A binder for this site on a DNA-binding MarR family transcriptional regulator from Micrococcaceae faces a largely polar surface. Its helices, strands and loops present amides, hydroxyls and charges of both signs, interspersed with a few nonpolar groups. Covering such a surface means displacing water, a cost that must be repaid through close packing and well-placed hydrogen bonds.

The target sequence is: MSDLKLSVDSWESFFRAQVRVLQRLQRDPVFKKISIREYDVLYTLSNCPSGWVRLNELNRNVLLTQPSMSRLVERLEARGLIQRRAAEEDRRGVEIGLTQAGRELQKTIGREHAQDIHCLFSSSLSEQEMRELIRLSNKLEATANGTD

The starting binder is an antibody Fv: VH: DVQLQESGPSLVKPSQTLSLTCSVTGDSDDINIWSWIRKFPGNRLEYMGYVALYGRAHYNPSLKSRISITRDTSKNQYYLDLNSVTTEDTATYYCANGPAEYWGQGTLVTVSA VL: DIVLTQSPATLSVTPGNSVSLSCRASQSVSTDLHWYQQKSHESPRLLIKYASELASGIPSRFSGSGSGTDFTLSINSVETEDFGMYFCQQIRTRNITFGGGTKLEIK

Predicted starting complex, target first:
């Protein structure tokens, strides 16, 4: 049955795996100081070439959907992990970047988090299977975005 | 301060894989992006791609699926693999830290039969 | 891709005179533009960050200006060690690009 049933089964298997893996990872002790959703913000900022992201674009660049990006950013700023700068084009254009403390925390959490991911994935999947997972996931993501 | 040193072969045959290593020494608290950049004969610079610390690599689309940038944080090294090289890949290859705040000294790689 | 067009391609100057080098982006890069110097047989050296911020250890005769699409690198009273290639680079997008370069040479 390469038709409707296979498509629905494929979706459900993919979604269940993502949900369960995320639930497992977010309970890791490394996320006691900041949540995995807060870490995703630090991680996203660390991946930007300029080091700065428009506040209104930050939610599009994170992996985990946020109910209130502004409130989360305020909390991270209050903890000294991120900082703001004025965007040059208008007064509502605020850009967000990591502080030195934020970069250090991202590195510290990132090291342990990456090891936890490696342990989980390598215990379940071969190298070939992980490469195929990346290929298939990229293919689905491209289709969902409409085109490249 | 941060020092970067490229290492690898200076001569590669067409159709082979070019593999380079960047060794990083020194302390840099502000570096989350590790890059490969090359300079062709004729002084044209090309940003090949980068990898973020504990993140995925991002590649120049012109290199398509020929390029792989990876790292080993335990050795403080990161790597470039460029598959299926041609003579047009002859260039000086630089590793760099950040979008390019610190540059290695560069290594000339010639692709020749 | 964001194309950076540098002009002139070659600029001849007598030491002691001042010069300006141009970089134009095909679309706005805000202030996410860097300038590099590369002398013969050396690695590129960062001169200017974010359009106008002087990099550490760079002499004050260098300055940068501009935002959006038009950017300028200025050198007051060019010295003999300033001759070489100059590149602009945009870091606004993940597809980072360089300009084609301006060669600064002795007149």
């Amino acid at each position: 049955m390469s038709d409707l049933k296979l498509s629905v089964d494929s979706w459900e298997s993919f979604f269940r795996a993502q949900v369960r893996v995320l639930q497992r990872l977010q309970r890791d002790p490394v996320f006691k100081k900041i949540s995995i959703r807060e870490y995703d913000v630090l991680y996203t900022l660390s991946n930007c070439p300029s080091g700065w992201v428009r506040l209104n674009e930050l939610n599009r660049n994170v992996l985990l959907t946020q109910p209130s990006m502004s409130r989360l950013v305020e909390r991270l700023e209050a903890r000294g992990l991120i900082q703001r700068r004025a965007a040059e084009e208008d007064r509502r254009g605020v850009e967000i970047g990591l502080t030195q403390a934020g970069r250090e925390l991202q590195k510290t959490i990132g090291r342990e988090h990456a090891q936890d991911i490696h342990c989980l994935f390598s215990s379940s999947l071969s190298e070939q299977e992980m490469r195929e997972l990346i290929r298939l996931s990229n293919k689905l993501e491209a289709t969902a975005n409409g085109t490249d | 301060d941060v020092q970067l040193q490229e290492s690898g072969p200076s001569l590669v045959k067409p159709s082979q894989t070019l593999s380079l290593t960047c060794s990083v020494t020194g302390d840099s608290d502000d570096i989350n992006i590790w890059s490969w950049i090359r300079k062709f004969p004729g002084n044209r610079l090309e940003y090949m791609g980068y990898v973020a610390l504990y993140g995925r690599a991002h590649y120049n689309p012109s290199l398509k699926s020929r390029i792989s940038i990876t790292r080993d944080t335990s050795k403080n090294q990161y790597y470039l693999d460029l598959n299926s090289v041609t003579t047009e890949d002859t260039a000086t290859y630089y590793c760099a830290n950040g979008p390019a705040e610190y540059w290695g000294q560069g290594t000339l790689v010639t692709v020749s039969a | 891709d964001i194309v950076l067009t540098q002009s002139p391609a070659t600029l001849s100057v007598t030491p002691g005179n001042s010069v300006s080098l141009s970089c134009r982006a095909s679309q706005s890069v805000s202030t996410d533009l860097h300038w590099y110097q590369q002398k013969s047989h050396e690695s590129p050296r960062l001169l200017i960050k974010y359009a106008s911020e002087l990099a550490s250890g760079i002499p004050s005769r260098f300055s940068g200006s501009g935002s959006g699409t038009d950017f300028t690198l200025s050198i007051n009273s060019v010295e003999t060690e300033d001759f070489g290639m100059y590149f602009c680079q945009q870091i606004r997008t993940r597809n980072i690009t360089f300009g084609g370069g301006t060669k600064l040479e002795i007149k």

All structures and outcomes described here are computed, so every statement about binding is a prediction rather than an experimental finding. In each round, a script introduces mutations into the parent sequence, meaning the best design so far. Binder residues are marked VH or VL and numbered sequentially along each chain, not by an antibody scheme; residues without a chain label belong to the target.

In the first round, VH A52V/L53F scores above the starting design and becomes the parent sequence. Both CDR-H2 positions keep their partners, with VH Val52 lying against Asn47 and VH Phe53 against Lys107. The larger side chains may cover these residues more fully, since even lysine offers a nonpolar stem. Elsewhere, VL Ile91 gains a backbone-to-backbone hydrogen bond with Ser50, while VH Tyr54 loses its packing against Lys107. Neither mutation can be credited alone.

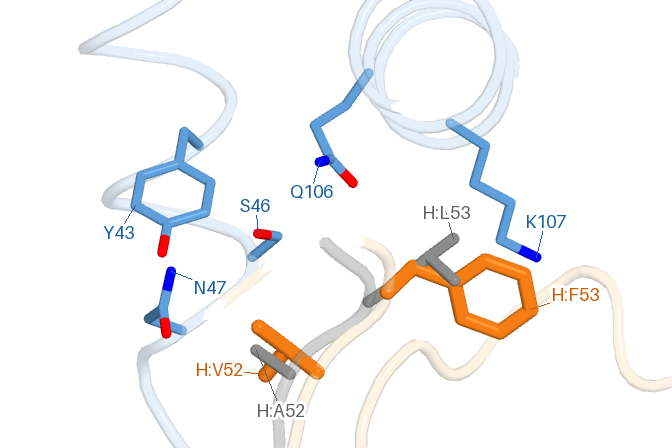
VH A52V/L53F is shown near Tyr43, Asn47 and Lys107, with old side chains in gray, new ones in orange and target residues in blue. The close-ups each come from a single predicted structure, whose polar contacts are dashed; the text goes by what most predictions agree on, which may be fewer bonds.

Round two introduces VH Y50K with VL I96N and scores far below the parent sequence. VH Tyr50, in CDR-H2, hydrogen-bonds to the backbone of Asn47 and rests against Pro49, which VL Ile96 also meets from CDR-L3. The lysine only grazes this region, the asparagine finds no stable partner, and VL Ile91 leaves Pro49 as well. The proline ring probably needs a nonpolar surround that these substitutes cannot provide.

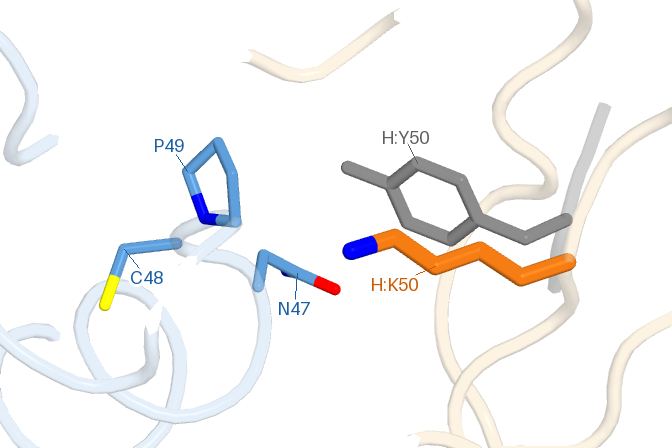
VH Y50K is shown beside Asn47, Cys48 and Pro49.

VH Y54N with VL I96V, in round three, also scores far below the parent sequence. Before mutation, VH Tyr54 in CDR-H2 lies across Gly110, Arg111 and Ala114, where small residues leave room for a ring on the helix, and VL Ile96 touches Pro49. The variant cannot be placed reliably on the target, so there are no new contacts to interpret. Loss of the ring is a plausible but unisolated cause.

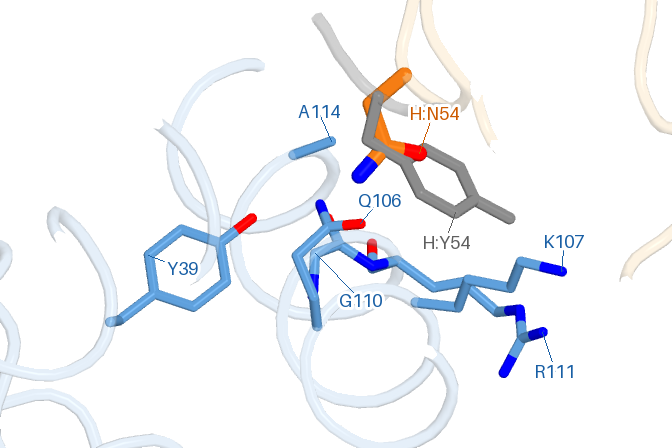
VH Y54N, overlaid on the earlier design's pose, is shown near Gly110, Arg111 and Ala114.

The fourth round, VL I91V/I96M, scores below the parent sequence. Within CDR-L3, VL Met96 still reaches Pro49, but VL Val91 no longer does, although it retains the packing and backbone hydrogen bond with Ser50. A backbone hydrogen bond between VH Asp29 and Arg103 also disappears. Valine may simply be too short to span both loop residues.

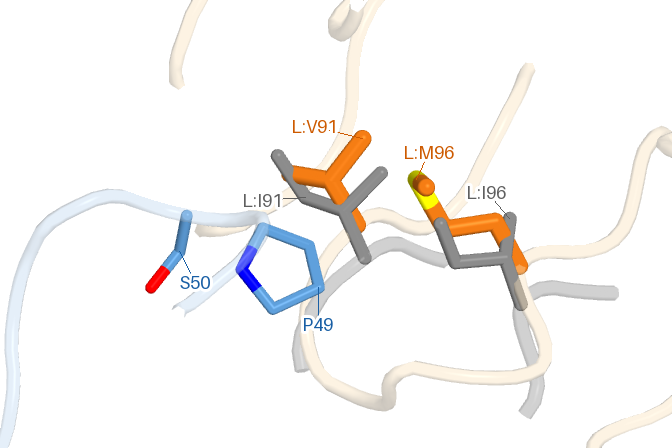
VL I91V/I96M is shown with Pro49 and Ser50.

With VH I33L and VL S28N, round five scores about level with the parent sequence, which is retained. In CDR-H1, leucine packs against Pro49 as isoleucine does. In CDR-L1, asparagine gives up the serine's hydrogen bond to Glu89 for a faint contact. That bond appears dispensable here, as does the link between VH Asp29 and Arg103, which is lost again.

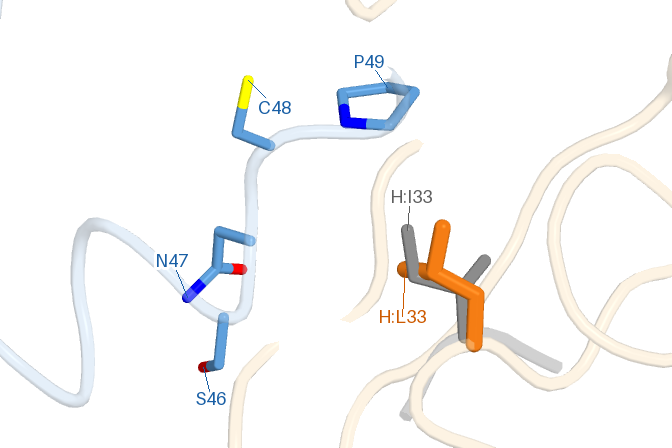
VH I33L is shown alongside Ser46, Asn47, Cys48 and Pro49.

Round six tests VH D30E/Y54Q, which scores far below the parent sequence. VH Asp30, in CDR-H1, holds Arg103 through a salt bridge and a backbone hydrogen bond; the glutamate instead makes a backbone hydrogen bond with Lys107. VH Gln54 leaves the patch around Gly110 to bond with Tyr39 and lie against Tyr43. The whole pose shifts and VH Phe53 loses Lys107, suggesting that the new contacts poorly replace the hold on this helix.

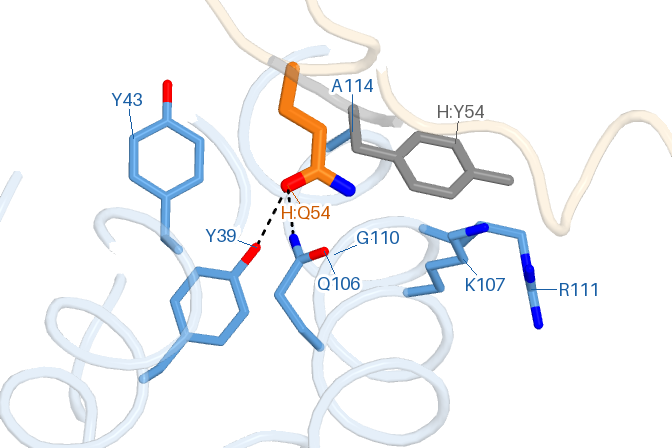
VH Y54Q is shown among Tyr39, Tyr43, Gly110, Arg111 and Ala114.

In round seven, VL T31I/R94K scores above the parent sequence and replaces it. VL Thr31 in CDR-L1 lies against Glu88, whereas isoleucine lies against Arg85, perhaps using the aliphatic part of that side chain. In CDR-L3, lysine preserves the arginine's packing with Pro49. The visible change is thus at VL position 31, though either mutation could supply the gain.

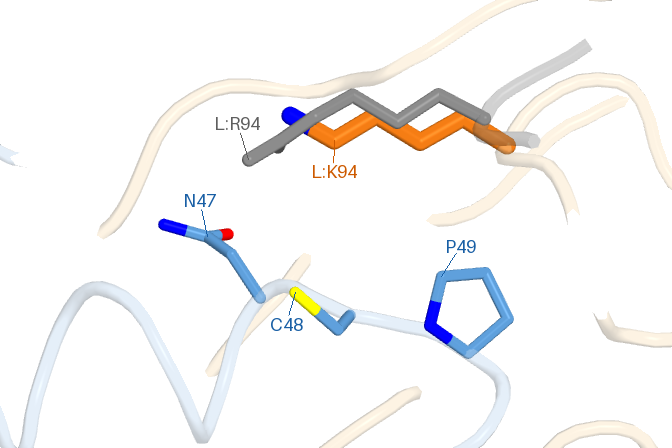
VL R94K is shown next to Asn47, Cys48 and Pro49.

VL Y50F/I91L scores on a par with the parent sequence in round eight and is not carried forward. Without the hydroxyl, VL Phe50 in CDR-L2 loses the hydrogen bond to the Ser50 backbone and rests against Trp52. VL Leu91 reproduces the isoleucine's packing with Pro49 and Ser50 and its backbone hydrogen bond. Taken with the earlier valine, this suggests that reach matters more than branching at VL position 91.

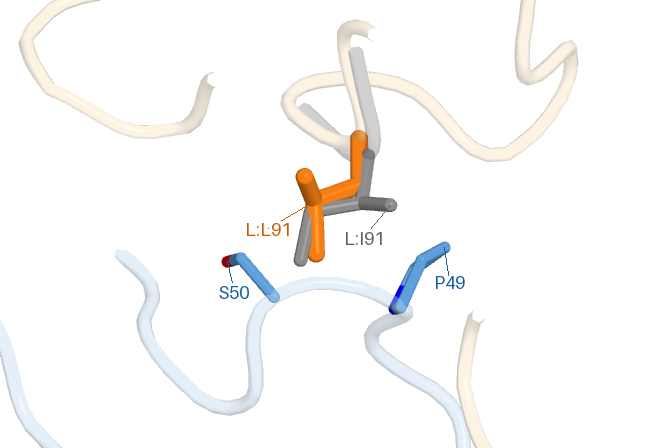
VL I91L is shown against Pro49 and Ser50.

The ninth round combines VH G55A with VL S30T and scores about the same as the parent sequence, which stays in place. The added methyl group in CDR-H2 turns a glancing contact with Tyr43 into packing, without evident benefit. In CDR-L1, threonine remains at the fringe of Arg85 and Glu89, much like serine.

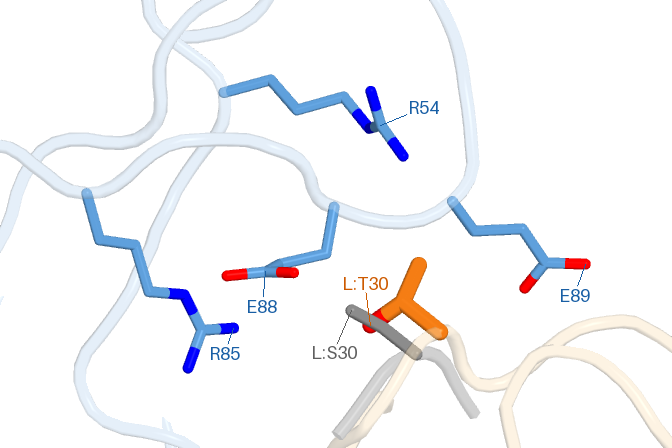
VL S30T is shown near Arg54, Arg85, Glu88 and Glu89.

Round ten, VH S28N/Y50E, scores below the parent sequence. VH Asn28 in CDR-H1 keeps the serine's backbone hydrogen bond with Lys107, but VH Glu50 makes no lasting contact, forfeiting both Asn47 and Pro49. VL Ile91 again separates from Pro49, and VL Asp32 comes close to the similarly charged Glu95. Since either charge at VH position 50 accompanies a decline, the missing tyrosine is a likelier cause than the sign of the charge.

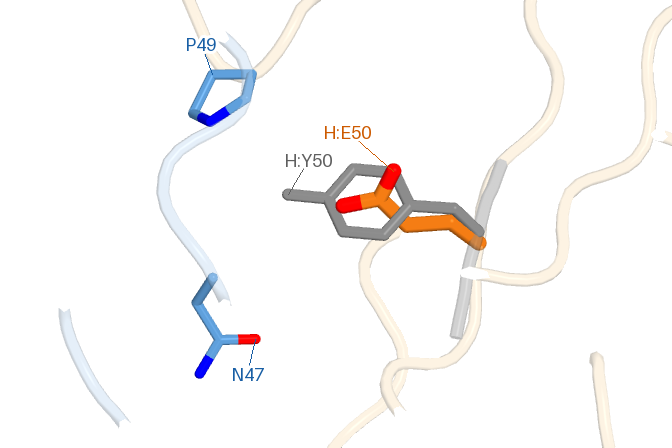
VH Y50E is shown with Asn47 and Pro49.

In round eleven, VH I33V with VL S30N scores below the parent sequence. VH Ile33 at this stage only brushes Ser46, Cys48 and Pro49, and valine brushes Ser46 alone. VL Asn30 packs against Glu88 more closely than serine does, while its neighbor VL Ile31 loses Arg85 and VH Asp30 loses its backbone hydrogen bond with Arg103. These scattered losses may outweigh a new salt bridge between VH Arg56 and Glu141, but no single cause stands out.

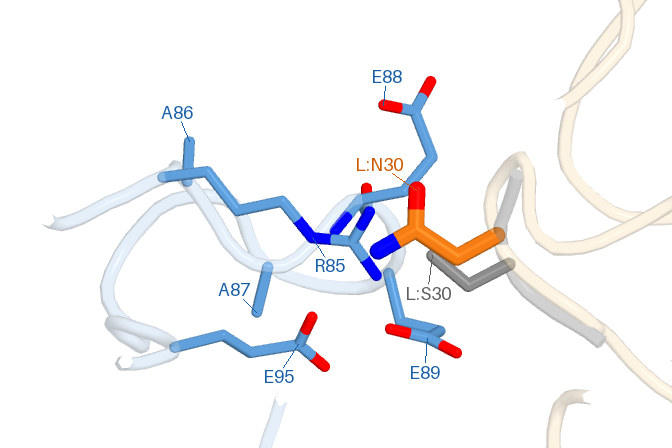
VL S30N is shown beside Arg85, Glu88, Glu89 and Glu95.

Round twelve pairs VH W34Q with VL I96V and scores above the parent sequence, so both mutations are kept. Neither tryptophan nor glutamine at this CDR-H1 position steadily touches the target, and VL Val96 maintains the packing with Pro49. Nearby VH Asn32 now meets Ser46, possibly through an adjustment of the loop, although the contacts explain little of the gain. The tolerance of valine here points to VH Y54N as the likelier liability in round three.

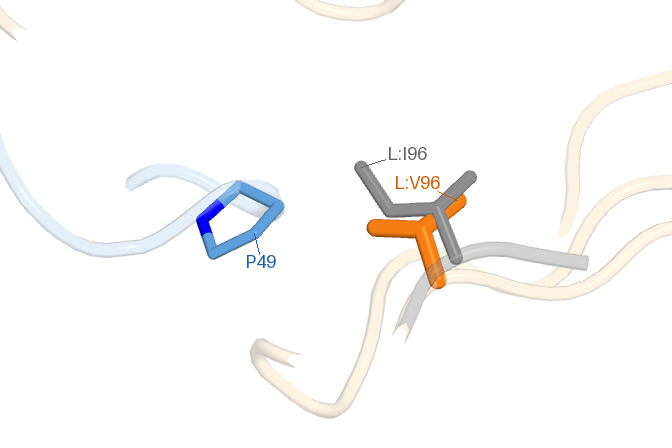
VL I96V is shown facing Pro49.

VH D29S/I31S, in round thirteen, scores above the parent sequence and succeeds it. VH Asp29 only skims Lys107, whereas serine packs against Gln100 and makes a backbone hydrogen bond with Arg103. VH position 31 stays peripheral, trading a light touch on Lys107 for one on Arg103. Further along CDR-H1, VH Asn32 gains hydrogen bonds to Ser46 and the Arg103 backbone, and VH Ile33 settles against Pro49. Smaller, neutral side chains may let the loop seat more closely.

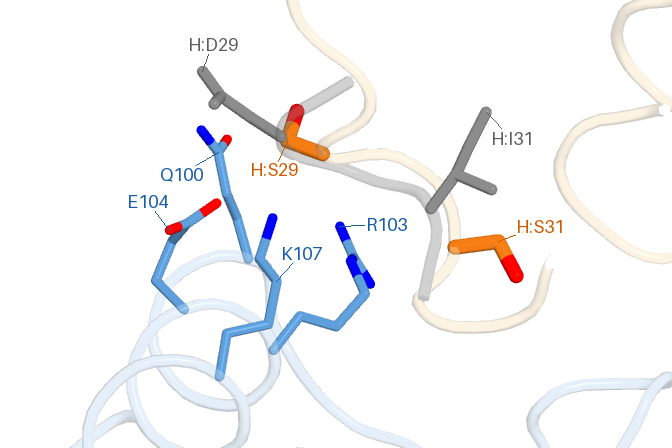
VH D29S/I31S is shown with Gln100, Arg103, Glu104 and Lys107.

The fourteenth round introduces VH Y54R/P99I and scores far below the parent sequence. In CDR-H3, isoleucine keeps the proline's contact with Pro49. VH Tyr54 covers Lys107, Gly110, Arg111 and Ala114 and hydrogen-bonds to Arg111, but the arginine turns toward Tyr39, Tyr43 and His113. VH Ser29 and VH Asn32 also lose their hydrogen bonds with Arg103. As with glutamine, new polar contacts seem not to compensate for vacating the helical patch.

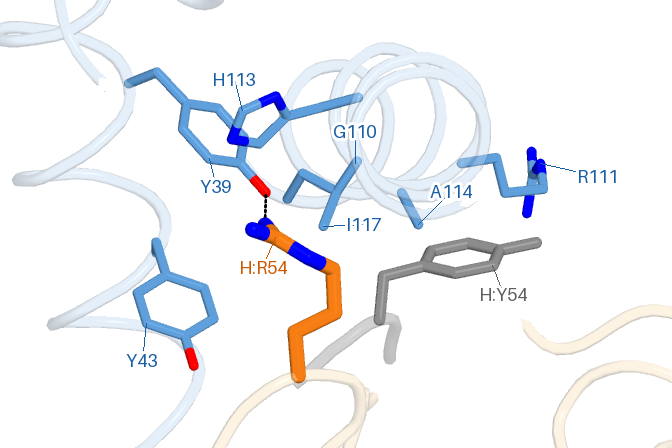
VH Y54R is shown among Tyr39, Tyr43, Gly110, Arg111, His113 and Ala114.

In round fifteen, VL S28G/Y50F scores level with the parent sequence, or nearly so, and is set aside. Glycine removes the hydrogen bond to Glu89, and phenylalanine removes the one to the Ser50 backbone while staying against Trp52. In agreement with rounds five and eight, these bonds appear to contribute little, perhaps because water can satisfy the same groups.

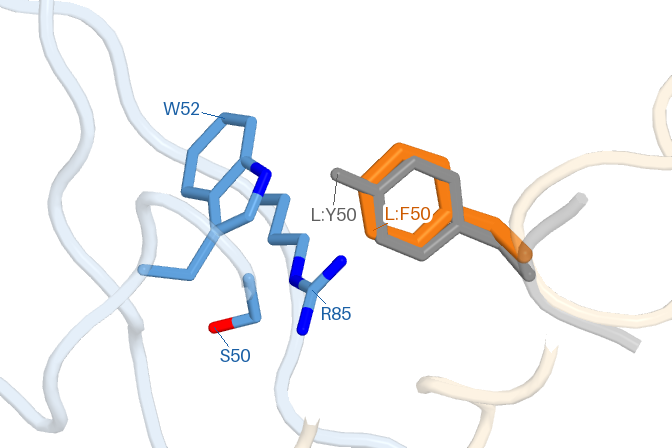
VL Y50F is shown near Ser50, Trp52 and Arg85.

Round sixteen, VH V52L/Y54L, scores far below the parent sequence. VH Val52 fits against Tyr43, Ser46 and Asn47, whereas leucine retains only Asn47. VH Leu54 abandons the patch around Gly110 for Tyr43, and VH Asn32 loses its hold on Arg103 and Lys107. Hydrophobicity alone apparently cannot replace the tyrosine, though a poorer fit at VH position 52 may share the responsibility.

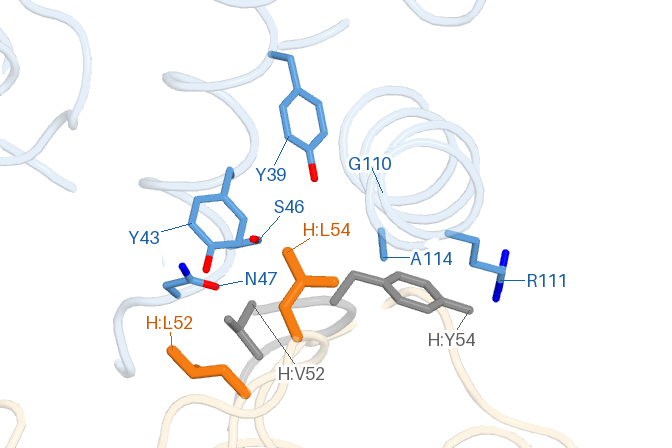
VH V52L/Y54L is shown with Tyr43, Ser46, Asn47, Gly110, Arg111 and Ala114.

The best design overall is therefore that of round thirteen, carrying VH D29S/I31S/W34Q/A52V/L53F and VL T31I/R94K/I96V. It scores far above the starting design, and its interface is predicted with confidence.

Its sequence is: VH: DVQLQESGPSLVKPSQTLSLTCSVTGDSSDSNIQSWIRKFPGNRLEYMGYVVFYGRAHYNPSLKSRISITRDTSKNQYYLDLNSVTTEDTATYYCANGPAEYWGQGTLVTVSA VL: DIVLTQSPATLSVTPGNSVSLSCRASQSVSIDLHWYQQKSHESPRLLIKYASELASGIPSRFSGSGSGTDFTLSINSVETEDFGMYFCQQIRTKNVTFGGGTKLEIK

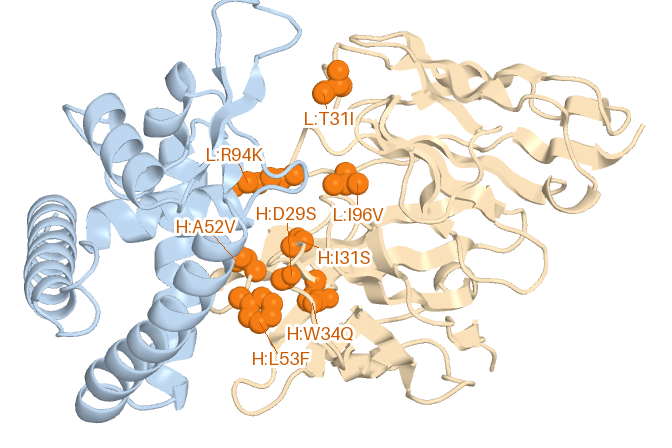
The whole final complex is shown with the target in pale blue, the binder in pale orange and side chains that differ from the start as orange spheres.

The predictions favor a binder that encloses Pro49 in nonpolar side chains while laying a ring on the helix at Gly110, Arg111 and Ala114. The enclosure comprises VH Ile33, VH Tyr50, VH Pro99, VL Ile91 and VL Val96, with VH Tyr50 also bonding to Asn47. Leucine appears acceptable at VH position 33 and VL position 91, whereas variants with valine at either score lower. On the helix, VH Tyr54 supplies the ring, flanked by VH Phe53 on Lys107 and a compact VH Val52 near Asn47. Every variant replacing VH Tyr54 scores far lower, although each carries a second mutation and none tests another aromatic residue.

Around this core, the predictions favor small, neutral residues at VH positions 29 and 31, with VH Asn32 hydrogen-bonding to Ser46, Gln106 and the Arg103 backbone. At the charged edge, VL Ile31 packs against Arg85 and Glu88, while VL Asp32 and VL Arg92 form salt bridges with Arg85 and Glu95, respectively, whose value is untested. The hydroxyls of VL Ser28 and VL Tyr50 seem optional. The changes to avoid, for predicted binding, are a charge at VH position 50, a thinner nonpolar cover over Pro49, and the exchange of VH Tyr54 for an amide, basic or aliphatic side chain, even one that finds new contacts elsewhere.